Scientist: Which surface of the target, a WYL domain-containing protein from Planctomycetota, does this antibody Fv cover?

Colleague: Mainly a face of strands and adjoining loops, where exposed hydrophobic side chains lie among charged ones. All the structures and outcomes here are computational predictions, not experimental measurements.

Scientist: The target sequence is: MTTLTLDPVNSTTPAMVTSPRRRKAPTPQQMLRIAMLDSDQWAVELDYADSKGKRTRRTVSPIRFSTPDRFLGLCLCREQPRQFYLDRCSNIRIVRSDDIIMPVAMVQLDD

The starting VH and VL are: VH: EVQLVESGGGVVQPGGSLRLSCVASGFTFSDYEMNWVRQAPGKGLEWVAFVSVDGSFKYYAESVRGRFTISRDDSKNTVFLQMDSLRPEDTAIYYCAKEGTDPGGEPGKLPFEHWGQGTLVTVSS VL: QSALTQPASVSGSPGQSITISCTGTTSGVGRHMIVSWYQQHPGKAPKAIIFDTSNRPSGISNRFSGSKFGNTASLTISGLQAEDEADYYCAAYLSATKFLFGGGTKVTVL

This is the structural model for those sequences.
Amino acid sequence: MTTLTLDPVNSTTPAMVTSPRRRKAPTPQQMLRIAMLDSDQWAVELDYADSKGKRTRRTVSPIRFSTPDRFLGLCLCREQPRQFYLDRCSNIRIVRSDDIIMPVAMVQLDD
Amino acid sequence: EVQLVESGGGVVQPGGSLRLSCVASGFTFSDYEMNWVRQAPGKGLEWVAFVSVDGSFKYYAESVRGRFTISRDDSKNTVFLQMDSLRPEDTAIYYCAKEGTDPGGEPGKLPFEHWGQGTLVTVSS
Amino acid sequence: QSALTQPASVSGSPGQSITISCTGTTSGVGRHMIVSWYQQHPGKAPKAIIFDTSNRPSGISNRFSGSKFGNTASLTISGLQAEDEADYYCAAYLSATKFLFGGGTKVTVL
């Protein structure tokens, strides 16, 4: 029972150019929840600052929330489940799983 | 030393209820997610329920959803499983398990890092 | 529905290497086959021996190793010893509400 009220492509076709009113931009939690509920269709890309301050861009398949501000995700770059703190995440984007080519590079980001 | 001690198992008729407890020691209980896993006699392992560190997220196997409730009381270092509307297929040893994760978000996560020795639940008429 | 398929039994002689397979479906988070492995002796609770497909927890012998290829993960026990006779389970996250164990493999040391 998955209800997708946020569809990243539902208005990217001709309707997008003629429909100025869009659905509200999803919050980080909503994007994560969409990808959690339907990991066959969706994953996320995000910038992450680890505990040492090193910043990388990662592709993550979210699994579940541990708290409202922390979630378990499969980091596809490392092929490891790990905890992610939302306050260390930025530039979160829902991506189509079909567009992900394994192995996925973990891209070092400049400060 | 990490220890997990389950209790509350017993024999109950179908449709009955039991409440299992698991008392934890040897680690900072409030930092870790907790699970129940069961094993029917002569069968394999089946995950049953999960509770997040702050108790705000709970997840259940479909076979028990709506009948079982997981909860935690961090002041008593205890996780509970309330089992209602019990069925013969719920007969199993019930294990409490601590998920291994680094609270600081380090890589690597070991589901079910530590297990208790289990408590037997028998549902029979 | 998703399943992690293991052989029912595997046997070997002392000193040999044996391999236990764990084959998943192509759906959910579990399609990536990032598994953990558990050893269970009769009458005992399971014990974690491998996580993240190939990593050993502290205190686990390097005779145990894990790998994967495609949708199949493998546990290899080298230098087989009598104490290795046990049931072995692979496990993976499939979703928030589906953490799945394989059906288990009984290892017999001949």

Numbering runs sequentially along each chain, and residues without a VH or VL label are the target's. What does the replacement VL Arg31His, in CDR-L1, do?

Colleague: The modelled interface deteriorates. The arginine forms a salt bridge with Asp40 and a hydrogen bond to the Ser39 backbone, whereas histidine holds no lasting contact. The pose shifts, and VL Gly28 and VL Val29 lose their backbone hydrogen bonds. Histidine is probably too short and too weakly charged to anchor this loop.

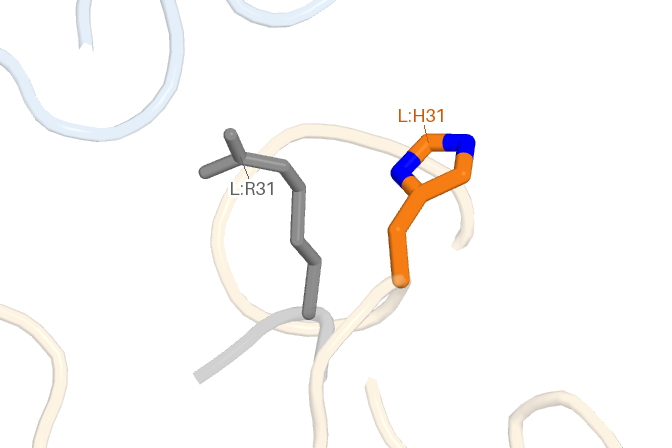
VL Arg31His, with the old binder laid onto the new pose and no target residue near enough to draw; close-ups show old side chains gray, new ones orange and target residues blue. Throughout, dashed lines are the polar contacts of just the one model drawn; the text follows the consensus of the predictions, so the two can differ.

Scientist: What about VH Tyr59Phe/VL Ala96Lys?

Colleague: The interface deteriorates sharply. VH Phe59 rests against Arg64 as the tyrosine does. In CDR-L3, however, VL Ala96 touches Arg64 and shares a backbone hydrogen bond with Ile63, while lysine gives up both and only grazes Leu37 and Asp38. A long, positive side chain may fit poorly beside Arg64, though neither replacement is tried alone.

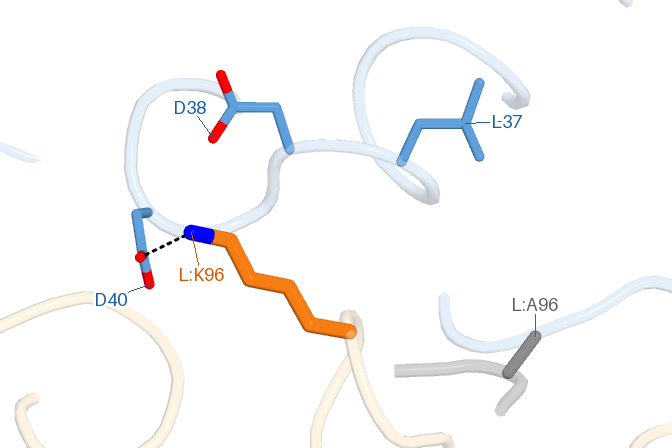
VL Ala96Lys near Leu37, Asp38 and Asp40, with the old binder laid onto the new pose.

Scientist: And VH Gly108Pro/VL Gly28Ile/VL Ile34Leu?

Colleague: This brings a large deterioration. VH Pro108 settles against Pro81, and VL Ile28 trades the glycine's backbone hydrogen bond to Asp40 for contact with Ser97 and Met102. VL Leu34 keeps Pro81 but loses the isoleucine's hold on Leu74 and Glu79. The new contacts apparently fail to offset a disturbed CDR-L1, but the blame cannot be divided.

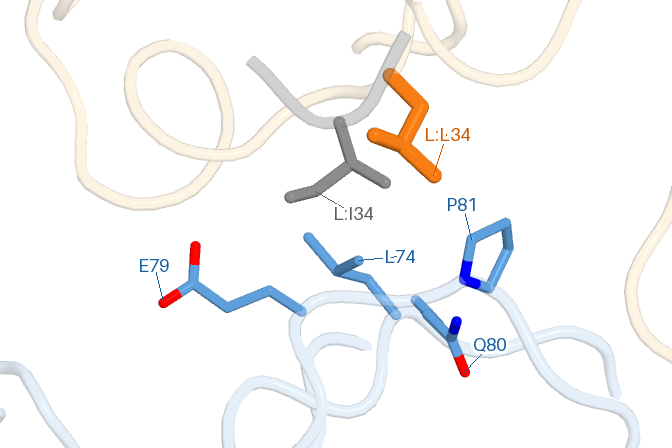
VL Ile34Leu beside Leu74, Glu79, Gln80 and Pro81.

Scientist: How does VL Val29Asn fare?

Colleague: The modelled interface gets worse. Valine lies against Ile63 and Leu74, with its backbone hydrogen-bonded to Ser39. Asparagine merely brushes Ile100 and Met102, and the salt bridge from VL Arg31 to Asp40 disappears. A polar amide seems ill suited to that hydrophobic patch.

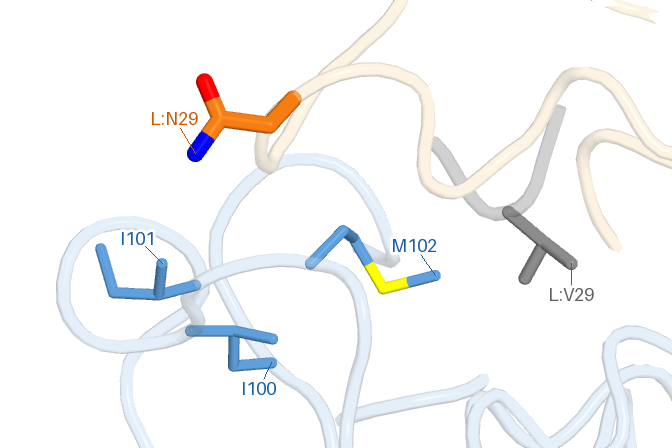
VL Val29Asn near Ile100, Ile101 and Met102, with the old binder laid onto the new pose.

Scientist: What happens with VL Asp52Thr, in CDR-L2?

Colleague: The interface improves, and this variant becomes the incumbent, the design to beat. Both residues sit against Gln80, while VH Thr101 gains contact with Gln83. The local contacts explain little, but removing a negative charge near Glu79 may relieve repulsion.

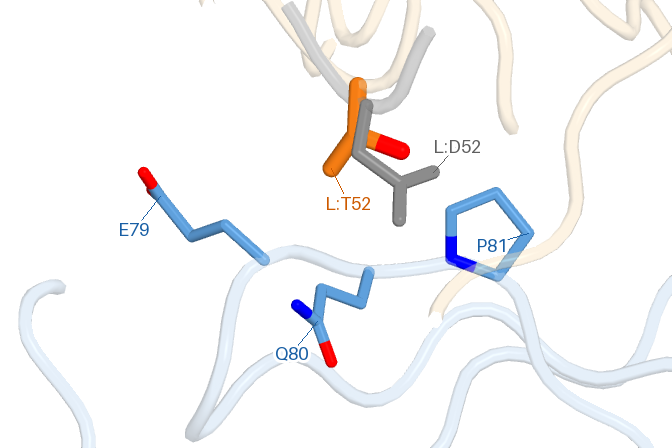
VL Asp52Thr beside Glu79, Gln80 and Pro81.

Scientist: Suppose we add VH Ser52Ile, in CDR-H2?

Colleague: Then the modelled interface deteriorates greatly. Serine hydrogen-bonds to the backbone of Ser66; isoleucine still touches that residue but has no hydroxyl to offer. VH Phe57 also loses Phe65, and VL Ala96 its backbone bond to Ile63. The site appears to need something small and polar.

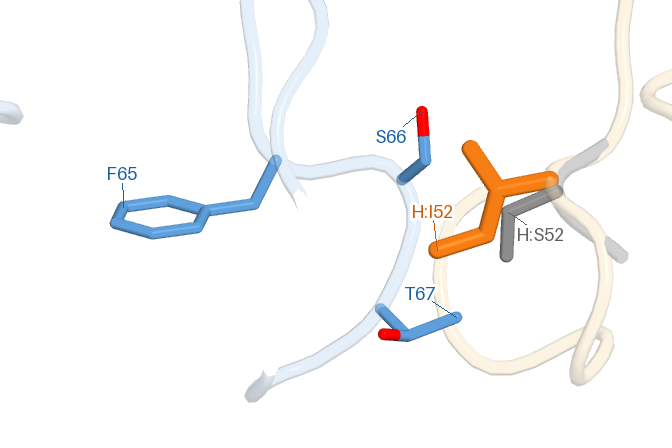
VH Ser52Ile beside Phe65, Ser66 and Thr67.

Scientist: What does VL Gly28Ile do as the only change to the incumbent?

Colleague: The interface deteriorates. The glycine's backbone hydrogen bond to Asp40 goes, and isoleucine just skims Ser39 and Asp40. VL Arg31 also loses a hydrogen bond to Ser97. Glycine may allow a loop shape that a branched side chain resists.

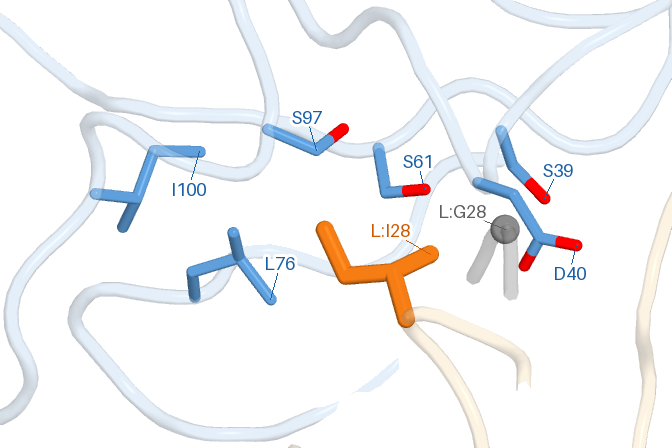
VL Gly28Ile amid Ser39, Asp40, Ser61, Leu76, Ser97 and Ile100, with the old binder laid onto the new pose.

Scientist: How about VH Val53Thr/VH Phe57His/VH Gly104Met?

Colleague: The modelled interface is essentially unchanged, so the incumbent stays. VH His57 covers Phe65, Thr67 and Pro68 as phenylalanine does, suggesting that either flat ring can serve. VH Thr53 remains peripheral, and VH Met104 finds no regular partner where glycine faintly touches Tyr85. Hydrogen bonds gained elsewhere may balance the one lost between VH Gly105 and Arg82.

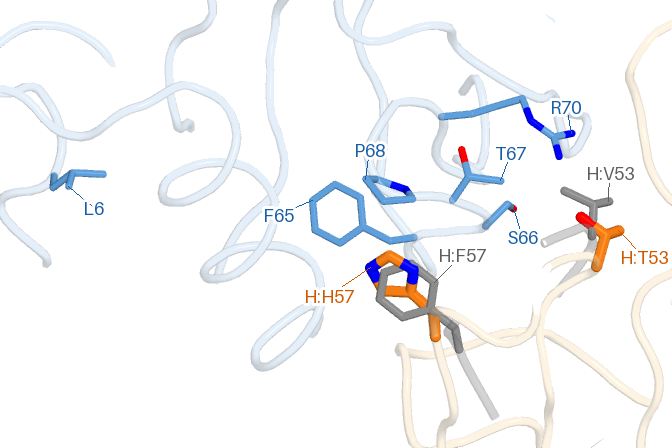
VH Phe57His and VH Val53Thr near Leu6, Phe65, Ser66, Thr67, Pro68 and Arg70.

Scientist: What comes of VL Tyr93Glu, in CDR-L3?

Colleague: A steep deterioration. Tyrosine spans Ile63 and Leu72; glutamate keeps Ile63 and makes a salt bridge with Arg64, but loses Leu72. CDR-H3 also loses its backbone hydrogen bonds to Tyr85 and Arg82. Arg64 already pairs with VH Glu33 and VH Glu99 in the starting design, so another acid probably cannot repay the lost hydrophobic cover.

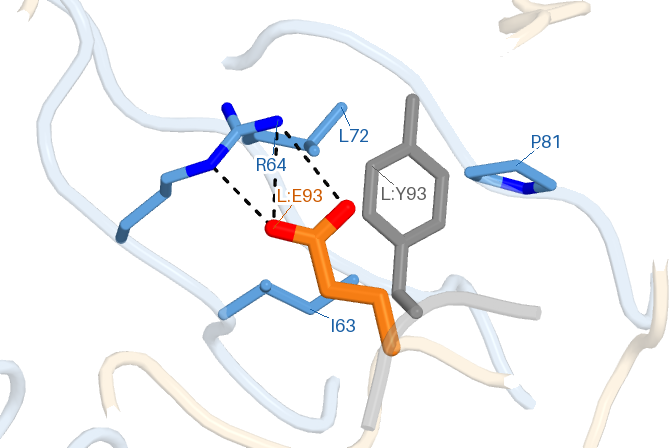
VL Tyr93Glu among Ile63, Arg64, Leu72 and Pro81.

Scientist: And VH Val53Ile/VL Ser27Asp?

Colleague: With these, the interface deteriorates. Before and after, VH position 53 only skirts Ser66, Thr67 and Arg70, and VL position 27 only skirts Asp40. The contacts don't explain the result, although an aspartate near Asp40 could be repelled.

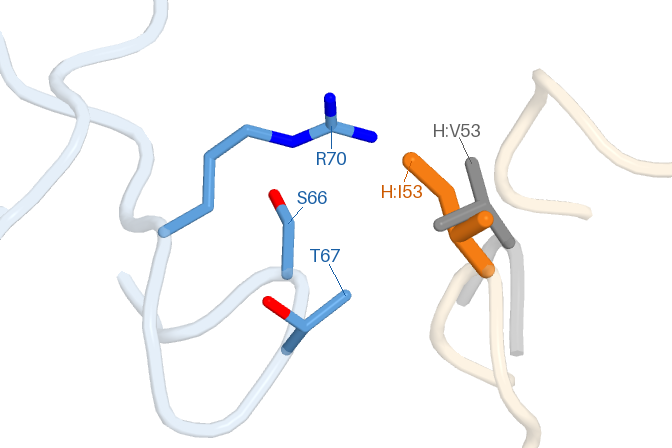
VH Val53Ile near Ser66, Thr67 and Arg70.

Scientist: What about VH Phe50Ile/VH Pro103Leu?

Colleague: The modelled interface improves, and both replacements join VL Thr52 in the incumbent. VH Ile50 preserves the phenylalanine's contact with Arg64. In CDR-H3, VH Leu103 has no persistent partner, so the proline's backbone hydrogen bond to Tyr85 goes, as does that from VH Gly105 to Arg82. However, VH Tyr59 now bonds to the Phe65 backbone, and Asp98 gains a backbone hydrogen bond from VL Gly28 and a salt bridge from VL Arg31. The benefit may come from this resettling, and neither replacement can be credited alone.

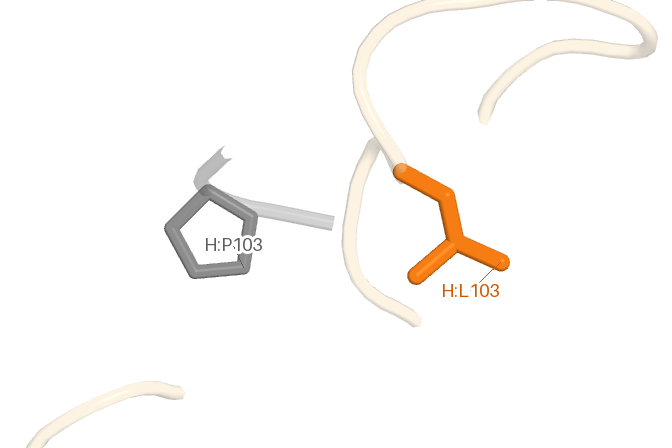
VH Pro103Leu, with the old binder laid onto the new pose and no target residue close enough to draw.

Scientist: On that background, how does VL Gly28Val do?

Colleague: It makes the interface worse. Valine loses the glycine's backbone bond to Asp98 and hardly meets Ser39 or Asp40. VL Arg31 also lets go of Asp98 and the Ile100 backbone. As with isoleucine, a branched side chain here seems to unsettle the neighbouring arginine.

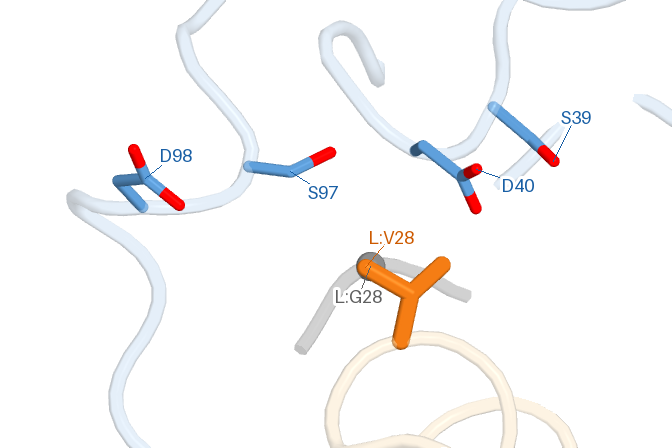
VL Gly28Val near Ser39, Asp40, Ser97 and Asp98.

Scientist: What is the effect of VH Lys58Thr/VH Gly105Asp/VL Leu94Phe?

Colleague: The interface improves, and all three are carried forward. VH Asp105 forms a salt bridge with Arg82, where the incumbent's glycine has no stable contact. VH Thr58 lightly touches Leu6, unlike the unengaged lysine, and VL Phe94 retains the leucine's backbone hydrogen bond to Ser39. The new charge pair is the likeliest cause, though no variant isolates it.

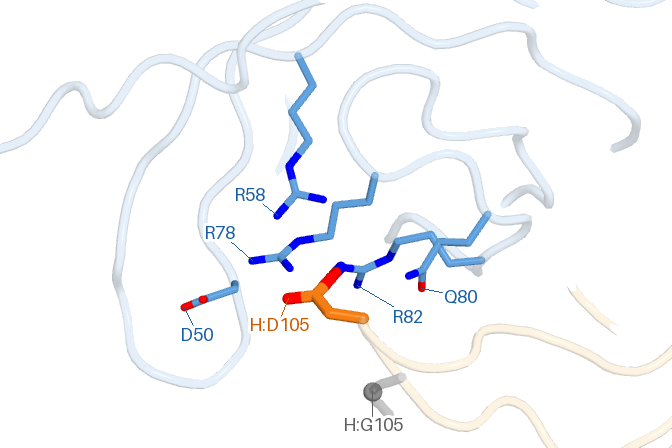
VH Gly105Asp among Asp50, Arg58, Arg78, Gln80 and Arg82.

Scientist: And VH Glu99Asp/VH Leu110Ile/VL Tyr93Trp?

Colleague: The modelled interface deteriorates. VH Asp99 keeps the salt bridge with Arg64, and VH position 110 stays unengaged. VL Trp93 touches Ile63 and Arg64 but gives up the tyrosine's contacts with Leu72 and Pro81, and VH Lys109 loses Leu72 too. Uncovering Leu72 may matter, as with glutamate at VL position 93, but the other replacements could contribute.

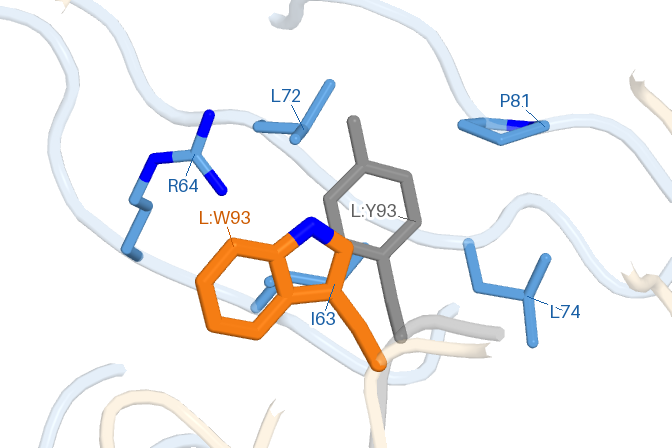
VL Tyr93Trp among Ile63, Arg64, Leu72, Leu74 and Pro81.

Scientist: Which design is best overall?

Colleague: The one carrying VH Phe50Ile/Lys58Thr/Pro103Leu/Gly105Asp and VL Asp52Thr/Leu94Phe. Its modelled interface is greatly improved over the start and is confidently predicted.

Its sequences are: VH: EVQLVESGGGVVQPGGSLRLSCVASGFTFSDYEMNWVRQAPGKGLEWVAIVSVDGSFTYYAESVRGRFTISRDDSKNTVFLQMDSLRPEDTAIYYCAKEGTDLGDEPGKLPFEHWGQGTLVTVSS VL: QSALTQPASVSGSPGQSITISCTGTTSGVGRHMIVSWYQQHPGKAPKAIIFTTSNRPSGISNRFSGSKFGNTASLTISGLQAEDEADYYCAAYFSATKFLFGGGTKVTVL

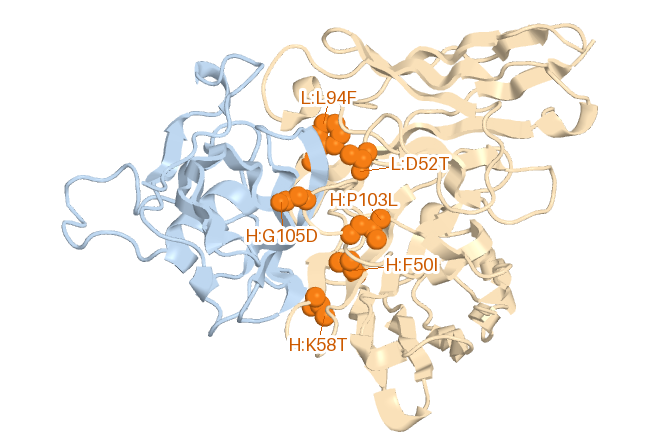
The whole final complex, with the target pale blue, the binder pale orange and side chains that differ from the start as orange spheres.

Scientist: So what does this target want from a binder?

Colleague: The predictions favor acids facing its arginines: VH Glu33 and VH Glu99 at Arg64, and probably VH Asp105 at Arg82. Its acids are met in turn by VL Arg31 at Asp98 and VL Lys68 at Glu79, with a neutral threonine preferred to aspartate at VL position 52.

They also favor VL Tyr93 over Ile63, Leu72 and Pro81, a flat ring at VH position 57 over Phe65, Thr67 and Pro68, and a small serine at VH position 52 against Ser66. CDR-L1 does best with VL Gly28 and a nonpolar VL Val29 leading into its arginine.

They disfavor branched side chains at VL position 28 or VH position 52, a polar amide at VL position 29, histidine at VL position 31, and trading the hydrophobic contact of VL Tyr93 for another salt bridge. Less certainly, they argue against a long, positive residue in place of VL Ala96, whose backbone pairs with Ile63.